The target was a lipocalin-like domain-containing protein from Brachyspira: MKKIITTILALTLLSAFSMSCSKGFNFYDLGGTWVGNGGSFSIDTSAKTINKDNKIYTISGDLPETKAQMLTITFQNVDMGTTLVFTSKTEANGTGDFNGSWTKQ

The starting binder was a nanobody (VHH) of 119 residues: DVQLVESGGGLVQAGGSLRLSCAASGFNVSDDVMYWGRQAPGKGREWVSGIDPIDGYTYYADSVKGRFTISRDNAKNTLYLQMNNLKPEDTALYYCARLDVTHSFKLYWGQGTQVTVSS

Computed backbone of the complex, before any changes:
Amino acid sequence: MKKIITTILALTLLSAFSMSCSKGFNFYDLGGTWVGNGGSFSIDTSAKTINKDNKIYTISGDLPETKAQMLTITFQNVDMGTTLVFTSKTEANGTGDFNGSWTKQ
Amino acid sequence: DVQLVESGGGLVQAGGSLRLSCAASGFNVSDDVMYWGRQAPGKGREWVSGIDPIDGYTYYADSVKGRFTISRDNAKNTLYLQMNNLKPEDTALYYCARLDVTHSFKLYWGQGTQVTVSS
């Protein structure tokens, strides 16, 4: 009985660990301050906005709730040449107004 | 030698459908972030839809969600935009774009294809 319970718990933990290691991230993992050569910006995940240079950028379109290895962000009422691509919880690259590389603090 | 060539535009009545194509060369469409954007006369460039390389997640502007579908055919190295239930406000020059996420993180544009939706 004790061995069976221990084995079931170990299998459950291994399954959860495996899923966690392969999951990636979503928008709600990215909140906070990001810095790069172009200055800094902050992500407000509740408002779905990014603040850079006292300008509020409202995110366009739906944001996936499922976790992924990459997330591309575009904006309302901004030229489509302005984008952010997040390649991890701590690394991003942008174009246009967000040109350059960015790292989460 | 990166090229993006759009085709499939034309004149269509409201409620109709069109499928746009973007033939790519110099890179693989499956390796990079690919977009469709549009520009109506006298307006700025608006993104319409995008597809990410790693997980292939698709994105849509609110104005087209449920009506437009982005897809790609890796064998033909081609990006598609299926546009259904077209409206006059969809009238624009449509172009595809590539964001090189493997090296430069530079954005590349096609020349566009005109879509005109009559009422």

The site combined threonine-rich strands of the target, carrying Met70, Thr72, Thr74, Val85 and Asn93, with its loops at Ser60 to Pro64 and around Asp79 and Met80. Below, residues belong to the binder unless assigned to the target, and numbering is sequential along each chain rather than following an antibody scheme. All structures and binding outcomes were predictions, with no experimental data behind them. Each step was made on, and compared with, the best design so far, called the parent.

## Step 1: p.Val33Tyr

Val33 in CDR1 rested against target Thr72. In silico, p.Val33Tyr lowered affinity sharply. The variant could not be placed reliably on the target, so no contacts explained the loss. The larger ring may have been hard to accommodate among the starting neighbours.

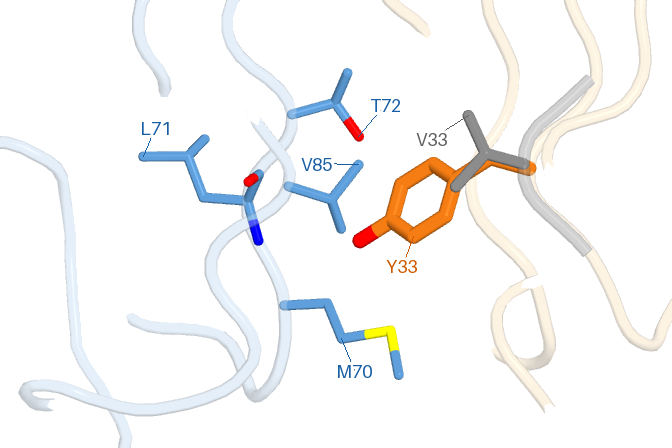
Replacement p.Val33Tyr, with the old side chain in gray, the new one in orange and target Met70, Leu71, Thr72 and Val85 in blue. In every panel, a dashed line is a polar contact in that particular model; the text follows the consensus of the predictions, so the two can differ.

## Step 2: p.Tyr59Ser

Tyr59 in CDR2 lay against target Pro64 and Leu71. Once p.Tyr59Ser was made, the binder was predicted to grip more tightly, and it became the parent. Ser59 only grazed target Asp62. Framework Trp47 gained contact with target Gly61, while Asp52 lost its hydrogen bond to target Thr72. Removing the ring perhaps let the binder settle closer to the target loop.

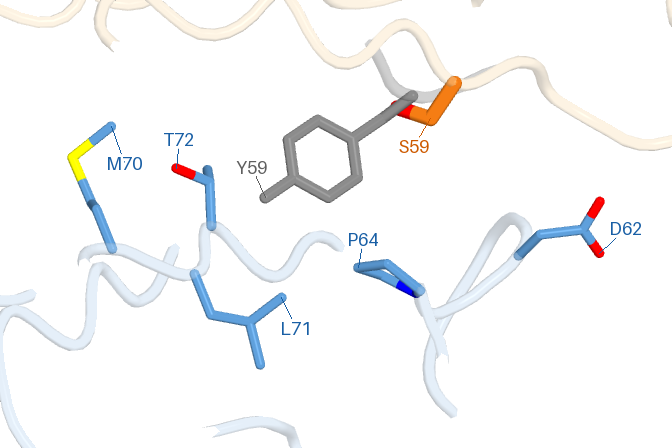
Replacement p.Tyr59Ser beside target Asp62, Pro64 and Leu71.

## Step 3: p.Phe105Leu and p.Leu107Phe

In CDR3, Phe105 touched target Asn93 and Leu107 touched target Gly81. The modelled complex bearing p.Phe105Leu and p.Leu107Phe was much looser than the parent's. Both positions kept those partners, and Phe107 also reached target Thr83 and Thr95, but Val101 left target Met70. The wider contact did not offset the cost, which could not be assigned to either replacement.

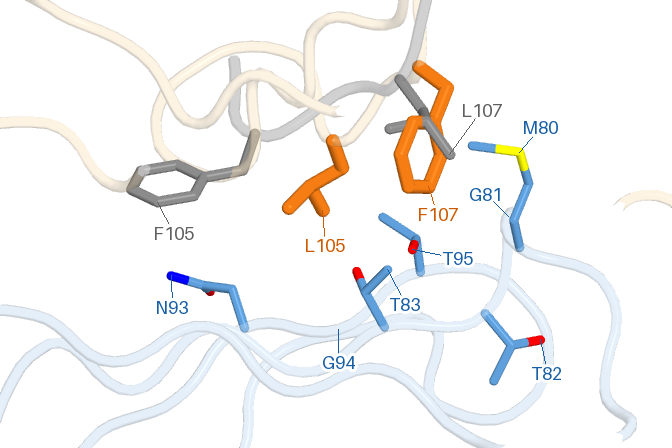
Replacements p.Phe105Leu and p.Leu107Phe with target Gly81, Thr83, Asn93 and Thr95.

## Step 4: p.Phe105Arg

The replacement p.Phe105Arg put a flexible, charged chain where the ring had met target Asn93. Its predicted consequence was much weaker binding. Arg105 still met that residue and Tyr35 gained a hydrogen bond to the backbone of target Met80. However, Tyr35 left target Thr72 and Thr74, and Val101 again left target Met70. The phenyl ring may have helped position CDR3 over the strands.

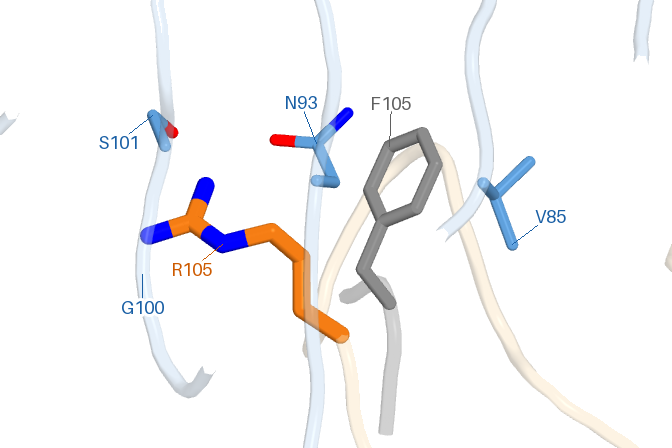
Replacement p.Phe105Arg near target Val85 and Asn93.

## Step 5: p.Val33Ile

The replacement p.Val33Ile added a carbon to the side chain facing target Thr72. By computation, affinity fell. Ile33 kept that contact and added target Val85, so the contacts alone did not account for the decline.

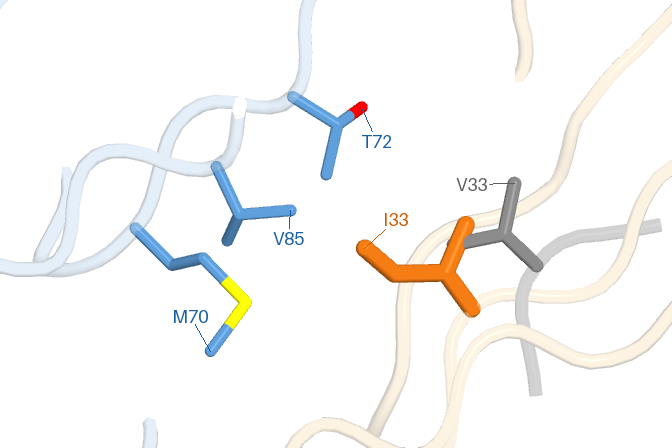
Replacement p.Val33Ile facing target Met70, Thr72 and Val85.

## Step 6: p.Tyr57Asp

Tyr57 in CDR2 leaned on target Pro64. With p.Tyr57Asp in place, the binder was expected to hold far more loosely than the parent. No dependable binding arrangement emerged. Aromatic rings pair well with proline, and aspartate probably both forfeited that fit and brought a like charge near target Asp62.

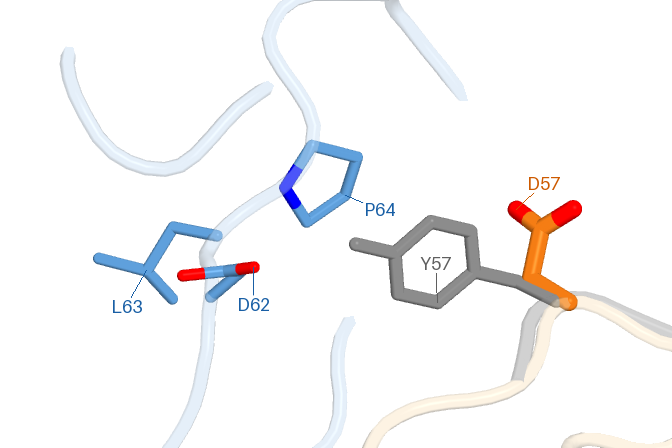
Replacement p.Tyr57Asp, overlaid on the parent's pose, with target Asp62, Leu63 and Pro64.

## Step 7: p.Tyr35Ser

Tyr35 in CDR1 spanned target Thr72, Thr74, Met80 and Thr83. The complex bearing p.Tyr35Ser was predicted to be looser. Ser35 merely brushed target Met80, and Leu99 lost target Val85, although Asp52 regained its hydrogen bond to target Thr72. Serine was probably too short to fill the space between the target's strands and loop.

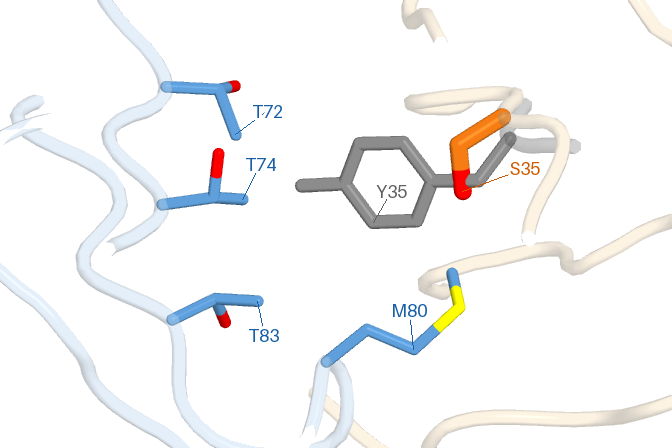
Replacement p.Tyr35Ser among target Thr72, Thr74, Met80 and Thr83.

## Step 8: p.Tyr57Glu and p.Val101Tyr

This step combined p.Tyr57Glu, at the contact with target Pro64, and p.Val101Tyr, where CDR3 met target Met70 and Val85. Computed binding worsened greatly, and the binder's placement became uncertain. An acid at position 57 echoed step 6, but crowding by Tyr101 could also have contributed.

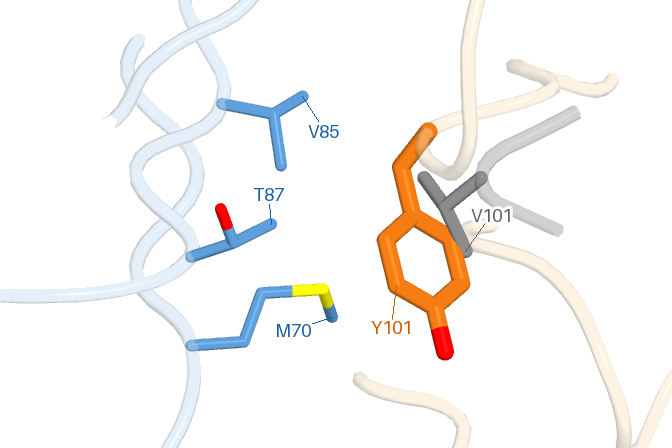
Replacement p.Val101Tyr, overlaid on the parent's pose, with target Met70, Val85 and Thr87.

## Step 9: p.Asn28Ala and p.Val33Ile

In CDR1, Asn28 had no lasting partner, while Val33 touched target Thr72. In silico, p.Asn28Ala with p.Val33Ile lowered affinity. Ala28 also lacked a partner. Ile33 reached target Met70, Thr72 and Val85, and Val101 lost target Val85, suggesting competition for that surface. The result resembled p.Val33Ile alone, with no sign of rescue by alanine.

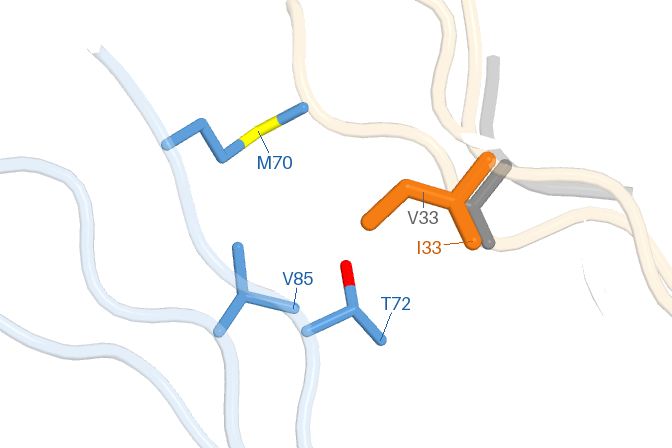
Replacement p.Val33Ile beside target Met70, Thr72 and Val85.

## Step 10: p.Asp52Leu

In the parent, which still carried only p.Tyr59Ser, Asp52 of CDR2 sat against target Met70. Once p.Asp52Leu was made, the predicted grip was far weaker, and no trustworthy bound structure resulted. Although leucine might seem to suit a methionine, its branched, nonpolar end may have fitted poorly beside the polar groups of target Thr72.

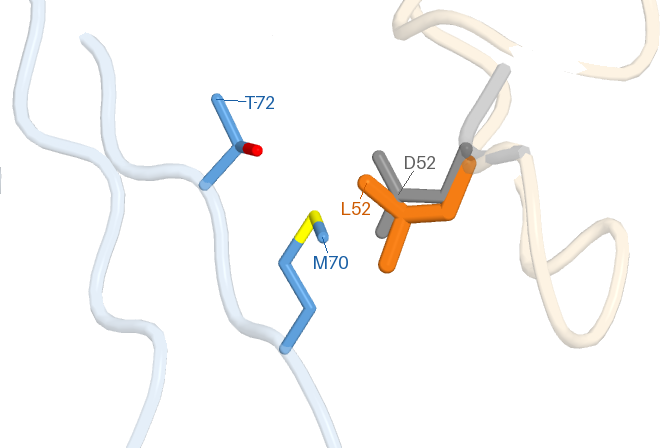
Replacement p.Asp52Leu with target Met70 and Thr72.

## Step 11: p.Asp52Gln

The replacement p.Asp52Gln exchanged the same acid beside target Met70 for a longer, neutral amide. The modelled complex was tighter, and this design became the parent. Gln52 made only glancing contact with target Met70 and Thr72, which did little to explain the gain. Losing the charge while staying polar may have made the position less costly to bury.

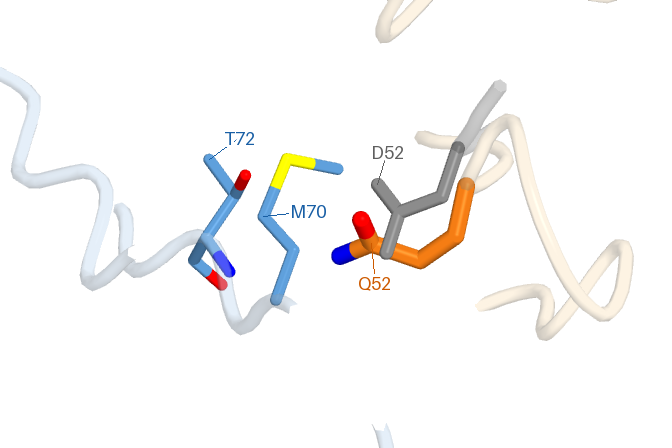
Replacement p.Asp52Gln with target Met70 and Thr72.

## Step 12: p.Val33Tyr and p.Val101Ile

Together, p.Val33Tyr and p.Val101Ile enlarged the valine on target Thr72 and the valine on target Met70 and Val85. Predicted binding improved, and both were carried forward.

Tyr33 covered target Thr72 and Thr74, while Ile101 kept the valine's partners. Tyr35 gave up those threonines and formed a hydrogen bond to the backbone of target Met80, a residue that gained packing from Arg45 and lost it from Trp47. Gln52 now bonded to the backbone of target Thr72. The contrast with step 1 suggested that Tyr33 depended on its surroundings, although it was unclear whether Ser59, Gln52 or Ile101 had made the difference.

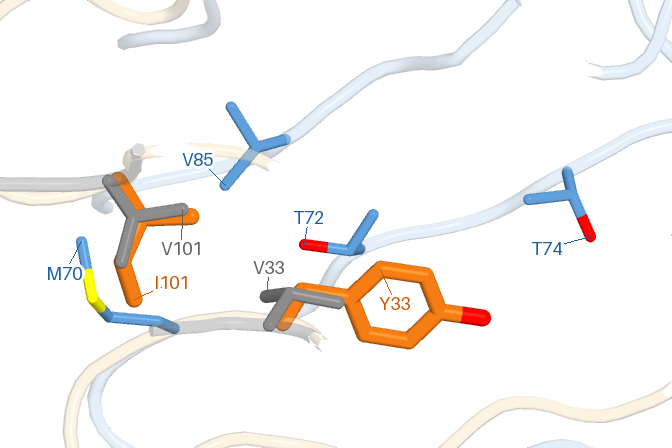
Replacements p.Val33Tyr and p.Val101Ile over target Met70, Thr72, Thr74 and Val85.

## Step 13: p.Tyr57Asp and p.Ser59Tyr

Tyr57 now lay on target Leu63 and Pro64, with a hydrogen bond to the former's backbone, and Ser59 touched target Gly61. In silico, p.Tyr57Asp with p.Ser59Tyr cut affinity steeply. The binder shifted, Asp57 found no stable partner, Tyr59 only skimmed target Asp62 and Pro64, and Gln52 lost its backbone bond. Steps 2 and 6 suggested that either replacement could have contributed.

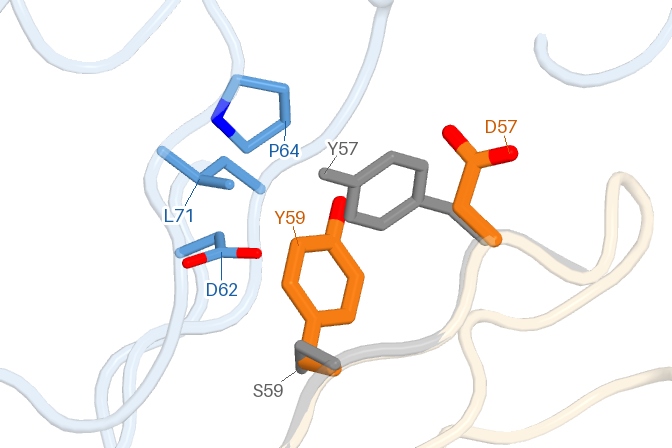
Replacements p.Tyr57Asp and p.Ser59Tyr, with the parent overlaid on the new pose, near target Asp62, Pro64 and Leu71.

## Step 14: p.Asp55Asn

Asp55 in CDR2 just reached target Ala68. After p.Asp55Asn, the binder was expected to grip about as tightly as the parent, which was retained. Asn55 made the same faint contact, so charge probably mattered little at this edge of the site.

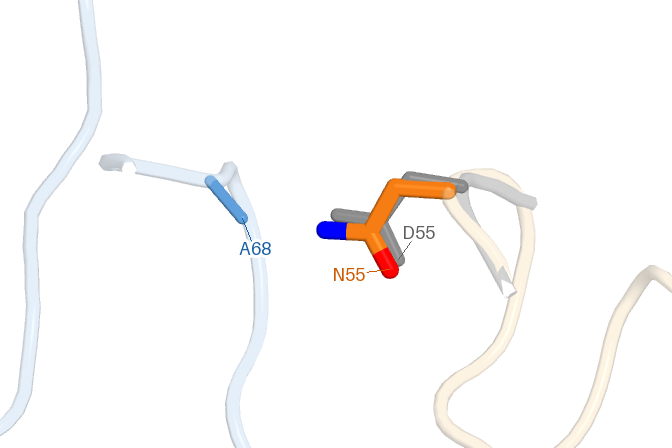
Replacement p.Asp55Asn next to target Ala68.

## Step 15: p.Tyr33Ile

The replacement p.Tyr33Ile removed the ring covering target Thr72 and Thr74. The complex was predicted to be much looser. Ile33 met target Met70, Thr72 and Val85, and Tyr35, Trp47 and Gln52 picked up contacts. However, Tyr35 and Tyr57 lost their hydrogen bonds to the backbones of target Met80 and Leu63, respectively. In this parent, Tyr33 apparently supported a fit that engaged both target loops.

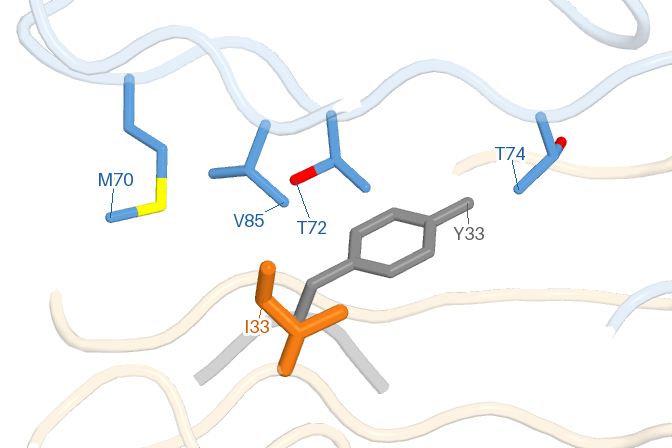
Replacement p.Tyr33Ile over target Met70, Thr72, Thr74 and Val85.

## Step 16: p.Ile101Asn

The replacement p.Ile101Asn made the side chain on target Met70 and Val85 polar. Computed binding held about level, and the parent kept Ile101. Asn101 stayed on target Met70 and traded target Val85 for a hydrogen bond to target Thr72. Leu99 also reached that threonine, and Tyr57 reached target Asp62. These gains may have balanced the lost hydrophobic contact.

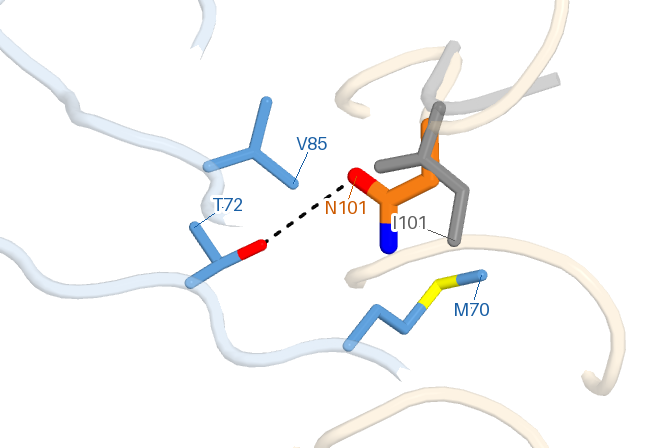
Replacement p.Ile101Asn with target Met70, Thr72 and Val85.

## Step 17: p.Gln52Arg

Gln52 formed a hydrogen bond to the backbone of target Thr72. By computation, p.Gln52Arg greatly reduced affinity. Arg52 lacked that bond and only brushed target Pro64, Ala68 and Met70, while Tyr57 left target Leu63 and Ser59 left target Gly61. The long, charged chain probably pushed this part of CDR2 away from the target loop.

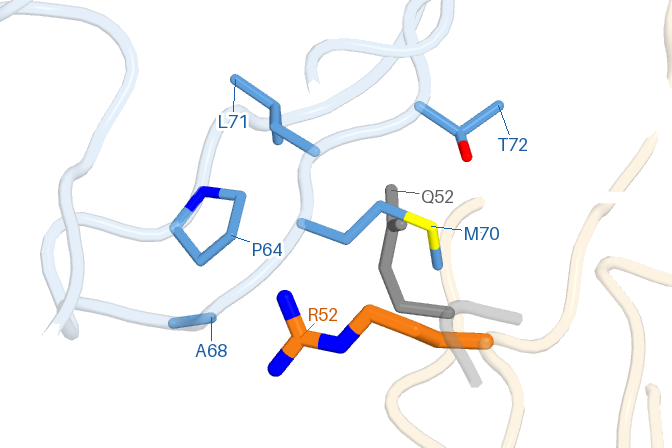
Replacement p.Gln52Arg among target Pro64, Ala68, Met70 and Thr72.

## Step 18: p.Gln52His

The replacement p.Gln52His substituted a polar ring for the amide bonded to target Thr72. Once it was made, the modelled grip was looser than the parent's. His52 preserved the backbone bond, but Tyr57 switched its own from target Leu63 to target Asp62. The stiffer ring may have satisfied the threonine at some cost to the neighbouring fit.

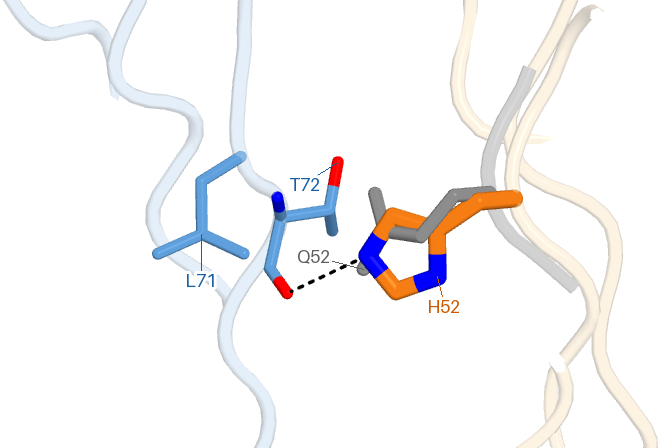
Replacement p.Gln52His beside target Leu71 and Thr72.

## Step 19: p.Gln52Asp and p.Ser59Tyr

The pair p.Gln52Asp and p.Ser59Tyr restored the starting residues at the contacts with target Thr72 and Gly61. The predicted complex was far looser, with no reliable geometry to inspect. The result fitted the idea that Tyr33 needed Gln52, Ser59 or both, but did not separate their contributions.

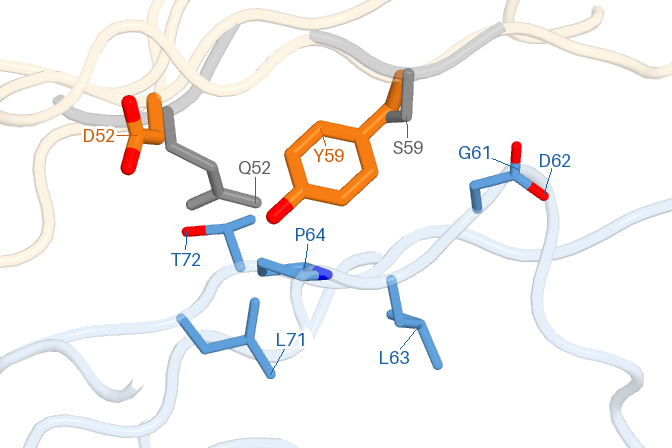
Replacements p.Gln52Asp and p.Ser59Tyr, overlaid on the parent's pose, with target Gly61, Asp62, Pro64 and Thr72.

## The resulting design

The best design overall came from step 12: DVQLVESGGGLVQAGGSLRLSCAASGFNVSDDYMYWGRQAPGKGREWVSGIQPIDGYTSYADSVKGRFTISRDNAKNTLYLQMNNLKPEDTALYYCARLDITHSFKLYWGQGTQVTVSS

It carried p.Val33Tyr, p.Asp52Gln, p.Tyr59Ser and p.Val101Ile. Its interface was modelled with confidence, and its predicted binding was far better than that of the starting nanobody.

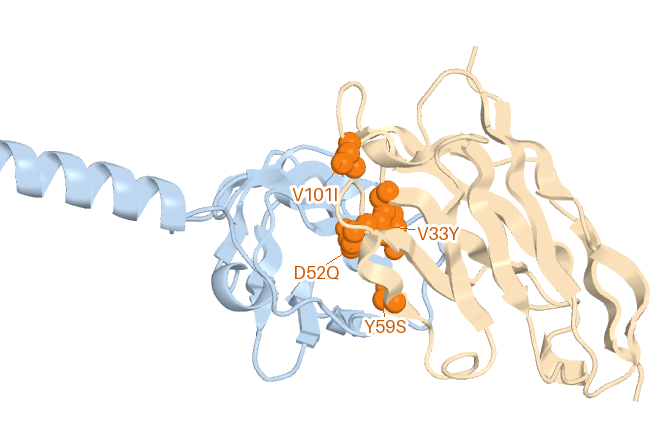
The whole final complex, with the target in pale blue, the binder in pale orange and side chains that differ from the start as orange spheres.

## What the predictions favoured

Over the target's strands, the predictions favoured Tyr33 on target Thr72 and Thr74, though only after other replacements, and a neutral, flexible Gln52 bonded to the backbone of target Thr72. Phe105 was preferred against target Val85, Thr87 and Asn93. Position 101 accepted either isoleucine or asparagine, suggesting that a medium-sized side chain sufficed.

At the target's loops, they favoured aromatic Tyr57 on target Leu63 and Pro64, small Ser59 beside target Gly61, and Tyr35 reaching target Met80. Framework residues also took part: Trp47 lay on target Ser60, Gly61 and Thr74, and Arg45 and Lys65 formed salt bridges with target Asp79 and Asp62, respectively. None of these framework positions was varied, so their importance remained untested.

The predictions disfavoured isoleucine at binder position 33, serine at 35, an acid at 57, tyrosine at 59 and arginine at 105. At position 52, they argued against charge, a nonpolar leucine or a rigid histidine. Overall, they favoured a binder that covered the threonines while keeping its hydrogen bonds to the target's backbone, and extra packing alone was not enough.